Mutating a nanobody against a DUF739 family protein

The target, a DUF739 family protein from Bacillota: MTFNYNKLRRKIIEKFSTQLAFSRAMRVSERTLSLKLNGKIYFTQDEIALATELLGIPQEEIQVYFFTSKVQDD

The starting nanobody, numbered sequentially rather than by an antibody scheme: QVQLVESGGGSVQAGGSLRLSCVASGDTDSIVRVGWFRQAPGKEREGVAALLIRIGKTYYADSVKGRFTVSLDNAKNTVYLQMNSLKPEDTALYYCAAKVIEDESSVSPSLRKYWGQGTQVTVSA

Modelled complex:
Amino acid sequence: MTFNYNKLRRKIIEKFSTQLAFSRAMRVSERTLSLKLNGKIYFTQDEIALATELLGIPQEEIQVYFFTSKVQDD
Amino acid sequence: QVQLVESGGGSVQAGGSLRLSCVASGDTDSIVRVGWFRQAPGKEREGVAALLIRIGKTYYADSVKGRFTVSLDNAKNTVYLQMNSLKPEDTALYYCAAKVIEDESSVSPSLRKYWGQGTQVTVSA
């Protein structure tokens, strides 16, 4: 299953200005963050929890940011 | 590891003000959130206010909105809780707590919560 992270990307830019700055706050490399945001590898549960705290995402909105399924190929 | 020390508690009359301090030491660069909690006798501990360090966002319980303000002094590694217009129902043991990135493992970062010892606030009618 692959996920769409467009809303998460917009939140990252809003709060941290760059993916690089957010990757440093997440304690992951920018390459690793890019792979996660492009759906190539998953966020762990601990990483979702940390990202939620860093970005100020309400717990009830976690599904929208991290579990929005991509539309399959047409 | 992070250590948290609260101070500034005491006794005041209703309508008075107090400022609590939470001084952090240790791996303070890893703190992502500081919260103030309180526990009155016979009640469950409840969240009062919180500050997201990296983005500066604050949260308040409905019972304290407009009366309490949380702030940060980065140079002193200190988070404050300014408590104005105090009421007898604000009487409680006040704790600060921090959520801290635990980065001991190379697998992925995680969060751990650390607590201070608490400082007593007593508001008399």

Every structure and binding effect here was computed rather than measured, so each is at best an educated guess.

Mutant 1. D103R and P109I changed the binder's CDR3 loop, where D103 had formed a salt bridge with target R27, and P109 had rested against target R27 and L50. The mutant ranked higher than the starting design and became the incumbent, the base for further mutations. R103 only grazed R27, while I109 lay against R27 and target E47, making a backbone hydrogen bond to the latter. Binder V107 also gained contacts with target K36 and I41. Replacing proline frees a backbone NH and may have let the loop settle better, though neither mutation was tested alone.

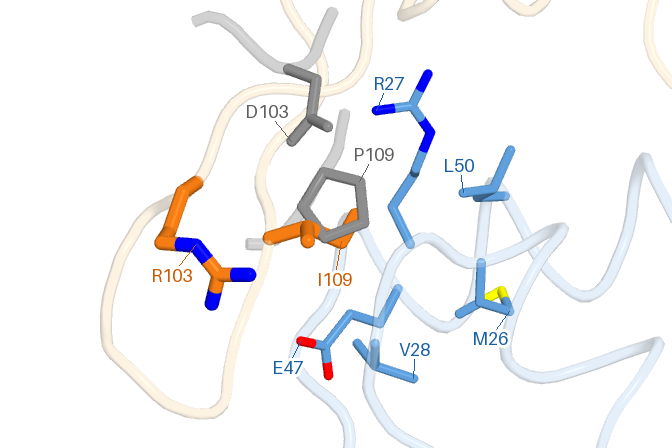
P109I and D103R near target M26, R27, V28, E47 and L50, with old side chains gray, new ones orange and target residues blue. Here and below, any dashes link polar atoms that lie close in one sampled model; the text goes by what most predictions agree on, which may be fewer bonds.

Mutant 2. I101V and L111I altered two hydrophobic CDR3 residues. I101 had touched target R27 and L50, and L111 had touched target D46 and L50. Predicted affinity was far lower, and the incumbent stayed. Both new side chains lost L50 while keeping their other partners, and binder K99 lost its salt bridge to target E53. Even conservative changes in length or branching apparently left L50 poorly covered.

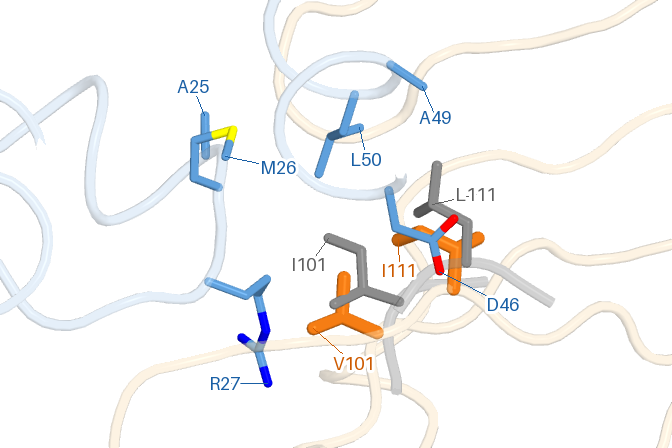
I101V and L111I with target R27, D46, A49 and L50.

Mutant 3. In CDR1, S30R replaced a serine that had hydrogen bonded to target R27. The mutant ranked about level with the incumbent and was not kept. R30 put a positive charge close to R27, and the salt bridge from binder K99 to target E53 disappeared, but binder D29 formed one with R27. The gains and losses may have canceled.

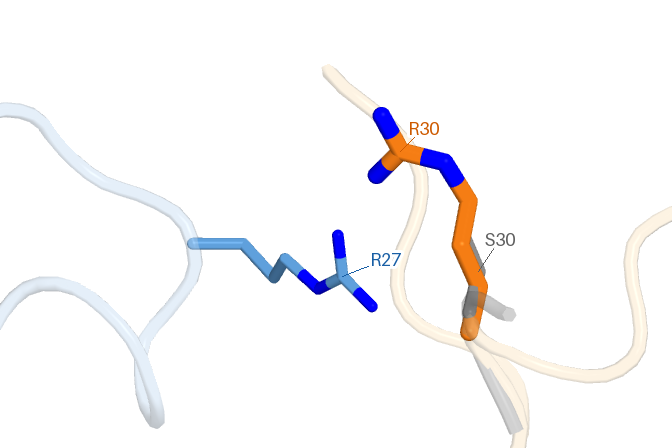
S30R beside target R27.

Mutant 4. V32Y enlarged a CDR1 residue that had leaned on target L50. This mutant was superior by the score and took over as incumbent. Y32 kept the L50 contact and added a hydrogen bond to target E53, although binder K99 lost its salt bridge there. Tyrosine probably suited this stretch of target helix because its ring could cover the leucine while its hydroxyl reached the glutamate one turn away.

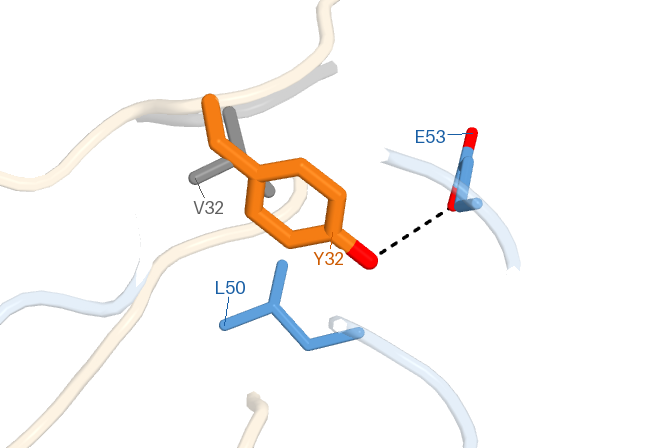
V32Y beside target L50 and E53.

Mutant 5. L52R in CDR2 was paired with I101Y in CDR3. L52 had lain against target E53, and I101 against target R27 and L50. The pair ranked far lower and was dropped. The nanobody could not be placed reliably on the target, leaving no new contacts to read. Tyrosine may have been too bulky at 101, but this mutant could not separate that from the new charge at 52.

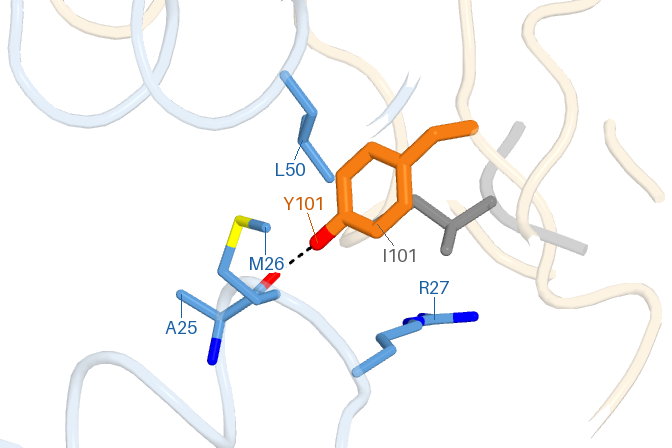
I101Y with target A25, M26, R27 and L50.

Mutant 6. Y32D and S110K put charges into CDR1 and CDR3. Y32 had engaged target L50 and E53, whereas S110 had only brushed target D46. The combination was expected to reduce affinity sharply, so the incumbent remained. K110 formed a salt bridge with D46, but D32 gave up both tyrosine contacts and placed a negative charge near E53. Lost packing and repulsion plausibly outweighed the new bridge.

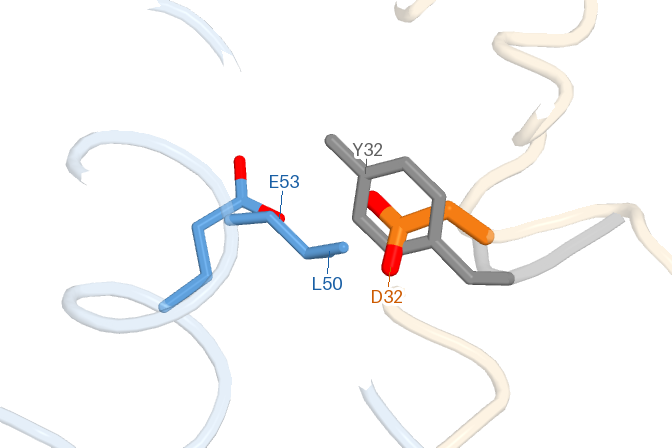
Y32D next to target L50 and E53.

Mutant 7. V107N made a CDR3 position polar. The valine had sat against target I41 and made a backbone hydrogen bond to target K36. Predicted affinity was essentially unchanged, and valine was retained. N107 preserved both interactions and added a hydrogen bond to target T32. That bond may only have repaid the cost of taking an amide out of water.

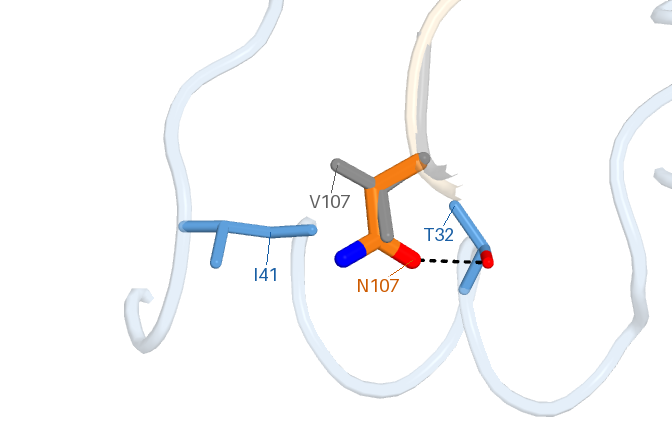
V107N with target T32 and I41.

Mutant 8. S106Y and L111N both fell in CDR3. S106 had scarcely reached target T32, while L111 had pressed against target D46 and L50, with a backbone hydrogen bond to D46. By the score, the mutant was far inferior, and it was discarded. No dependable binding arrangement emerged. Asparagine would be a poor substitute for leucine against nonpolar L50, although the large tyrosine could also have interfered.

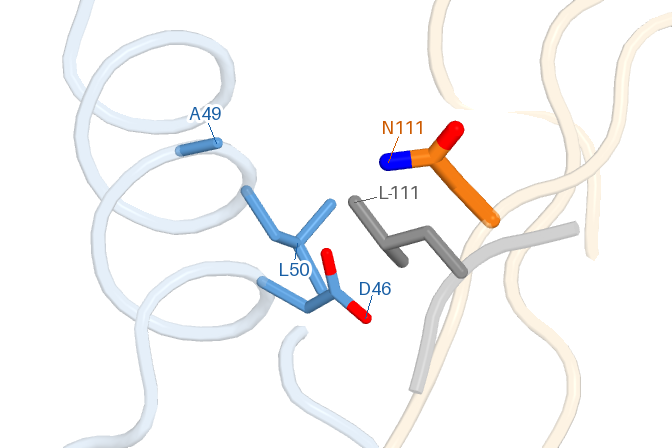
L111N near target D46, A49 and L50.

Mutant 9. V107T came with I109P, which restored the original CDR3 proline. V107 had contacted target K36 and I41, and I109 had held target E47 through packing and a backbone hydrogen bond. The mutant ranked far lower than the incumbent and was set aside. Its position on the target was uncertain. Since 107 had tolerated a polar residue, proline was the likelier cause, as it restricts the backbone and cannot donate a hydrogen bond.

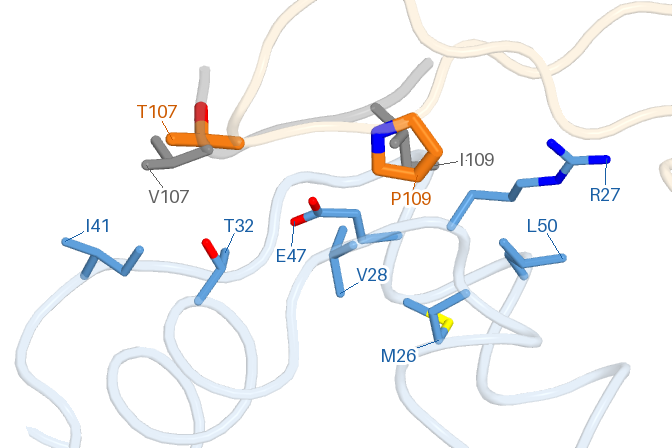
I109P and V107T among target R27, T32, I41, E47 and L50.

Mutant 10. L52I and L111D replaced the CDR2 leucine touching target E53 and the CDR3 leucine touching target D46 and L50. Together they were expected to reduce affinity greatly, and neither was carried forward. The modelled complex was too uncertain to interpret. Aspartate at 111 would remove hydrophobic surface and bring a negative charge toward D46, a plausible cause, though L52I may have contributed.

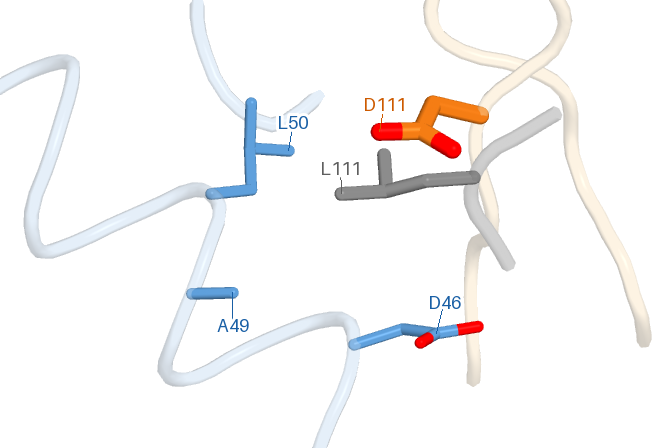
L111D with target D46, A49 and L50.

Mutant 11. In CDR3, V107E and S110N changed the valine next to target K36 and I41 and the serine at the edge of target D46. Predicted affinity was lower, so the incumbent held. E107 kept the backbone hydrogen bond to K36 and the I41 contact, and N110 still hardly met D46. These nearly identical contacts did not explain the decline.

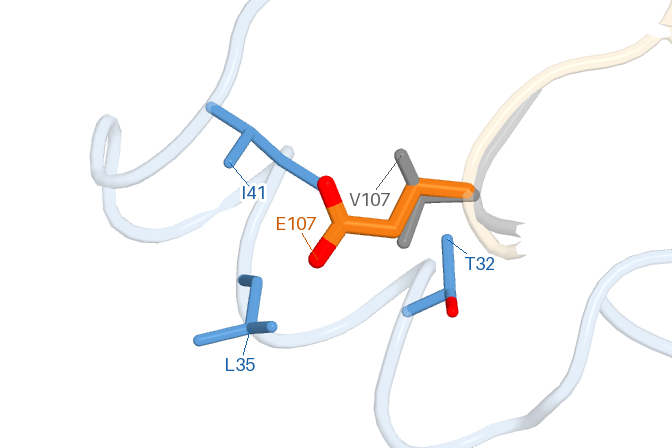
V107E beside target T32, L35 and I41.

Mutant 12. S110L and L111F enlarged neighboring CDR3 residues. S110 had made only glancing contact with target D46, while L111 had fitted against target D46 and L50. This mutant ranked much lower and was rejected. The prediction offered no trustworthy placement for it. Both replacements were hydrophobic, which suggested that this part of the loop needed a particular size and shape as well.

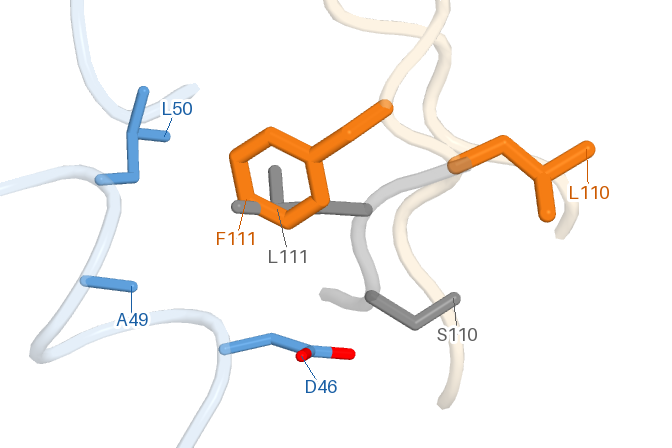
L111F and S110L near target D46, A49 and L50.

Mutant 13. I109L moved a single side-chain branch in CDR3, where isoleucine had lain against target E47 and made a backbone hydrogen bond to it. The result was far inferior by the score, and isoleucine stayed. L109 kept that bond and touched more of the target, reaching M26, D46, E47 and L50, so the contacts did not account for the loss. Perhaps isoleucine's shape supported the loop in a way that leucine's could not.

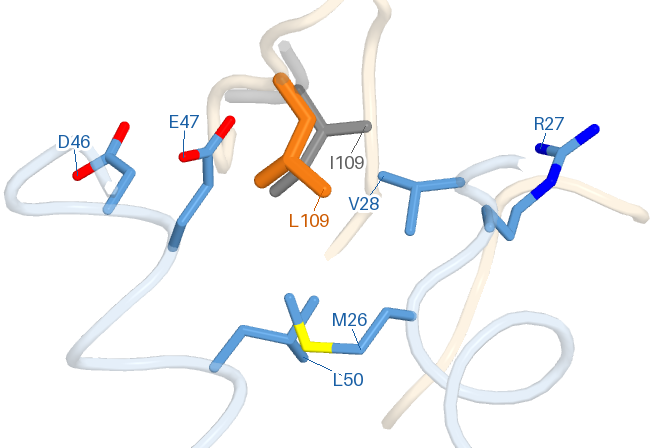
I109L among target M26, R27, D46, E47 and L50.

Mutant 14. K99M and L111G lay toward opposite ends of CDR3. K99 had by now only skimmed target E53, whereas L111 had been seated on target D46 and L50. Predicted affinity was much lower, leaving the incumbent in place. No reliable complex was obtained. Glycine would remove the leucine's packing and loosen the backbone, which seemed a likelier cause than losing a marginal lysine contact.

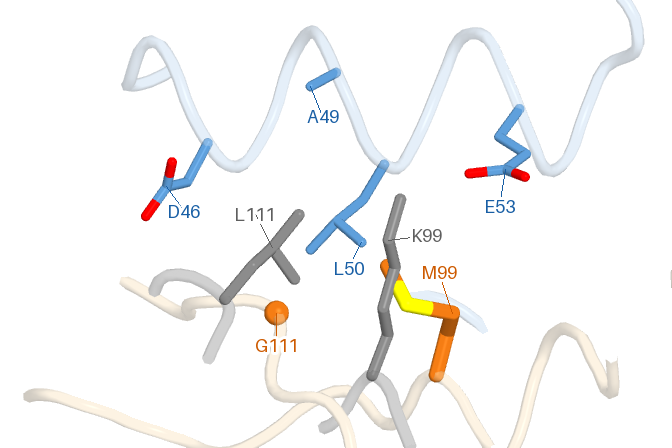
L111G and K99M with target D46, A49, L50 and E53.

Mutant 15. L52R in CDR2 was combined with V107W in CDR3. L52 had touched target E53, and V107 had touched target K36 and I41. The mutant ranked lower and was not adopted. R52 added a salt bridge to E53, and W107 extended to target L35, but binder Y32 lost its hydrogen bond to E53 and binder R33 its packing there. The new arginine may have displaced that glutamate's existing partners. Because L52R allowed a defined complex here, I101Y became the stronger suspect in mutant 5.

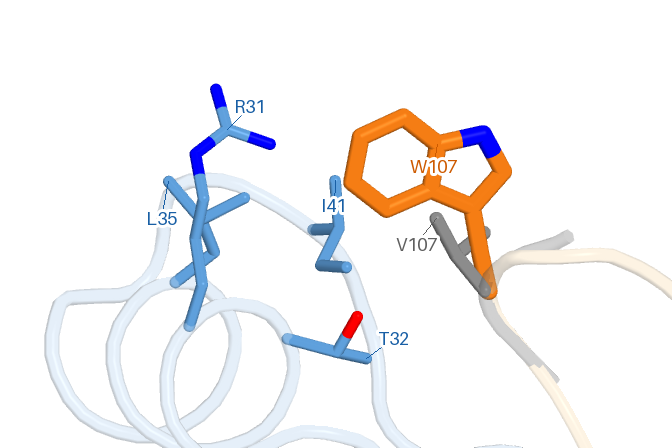
V107W beside target R31, T32, L35 and I41.

Mutant 16. S30R in CDR1 was joined by R54V in CDR2. In the incumbent, S30 had only just reached target R27, and binder R54 had rested on target A25. The pair was expected to enhance affinity and became the new incumbent. R30 grazed R27, and V54 lightly touched target F16, A25 and L54. Binder L52 gained packing against target L54, as did binder I109 against R27. A small nonpolar residue probably suited the hydrophobic patch better than arginine. S30R alone had been neutral, which pointed toward R54V, but that test used an earlier incumbent.

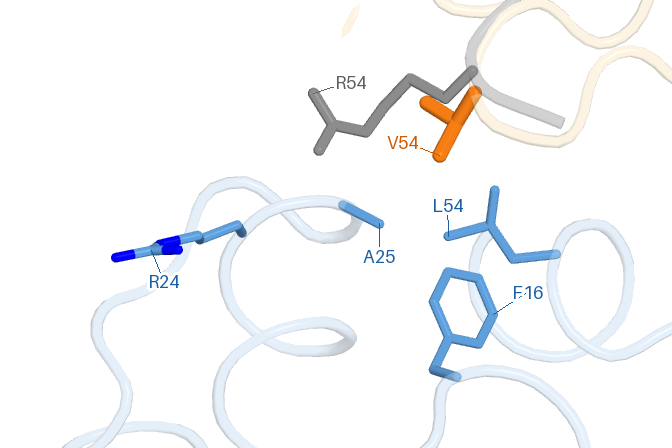
R54V near target F16, R24, A25 and L54.

Mutant 17. I101V and I109T shortened two CDR3 isoleucines. I101 had contacted target R27 and L50, and I109 target R27 and E47. The mutant was far inferior by the score and was not kept. V101 lost L50, as in mutant 2. T109 retained the backbone hydrogen bond and added another bond to E47, but lost its packing against both partners. The extra polar interaction apparently could not replace the missing nonpolar contact.

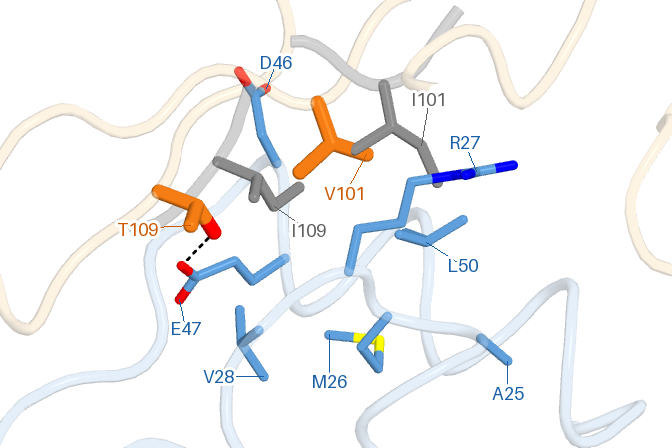
I109T and I101V among target M26, R27, D46, E47 and L50.

The best design was mutant 16, carrying S30R, V32Y, R54V, D103R and P109I. It ranked far higher than the starting nanobody, and its interface was predicted with confidence.

Its sequence: QVQLVESGGGSVQAGGSLRLSCVASGDTDRIYRVGWFRQAPGKEREGVAALLIVIGKTYYADSVKGRFTVSLDNAKNTVYLQMNSLKPEDTALYYCAAKVIERESSVSISLRKYWGQGTQVTVSA

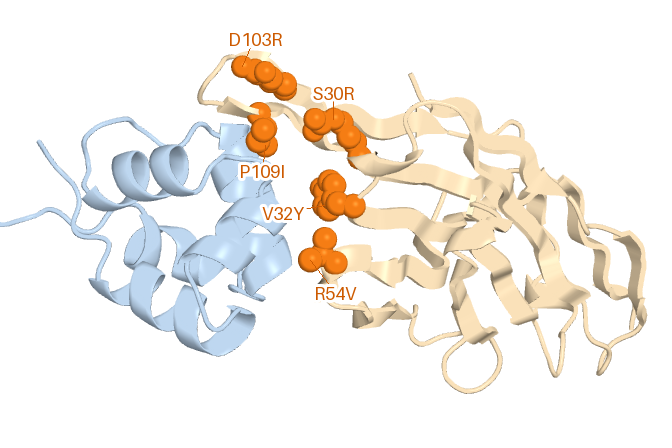
The final complex, with the target pale blue, the binder pale orange and side chains that differ from the start as orange spheres.

The predictions favored a binder that surrounded target L50 with closely fitting side chains: tyrosine at 32, isoleucine at 101 and leucine at 111. Every mutant that changed I101 or L111 ranked far lower, although each carried two mutations. Isoleucine was preferred at binder 109, against target R27 and E47, where even leucine sharply lowered predicted affinity. Backbone hydrogen bonds from binder 107, 109 and 111 to target K36, E47 and D46, respectively, anchored CDR3 in the model.

Around that core, the favored design met target E53 with binder Y32, R33 and L52, and offered nonpolar V54 and I55 to the patch around target F16. Binder D29 made a backbone hydrogen bond to target R27. There was some freedom at binder 30, which accepted serine or arginine, and at 107, which accepted valine or asparagine. The predictions argued against proline at 109, acidic residues facing target D46 or E53, and resizing I101 or L111. They also gave no reason to trade existing packing for an extra salt bridge or hydrogen bond.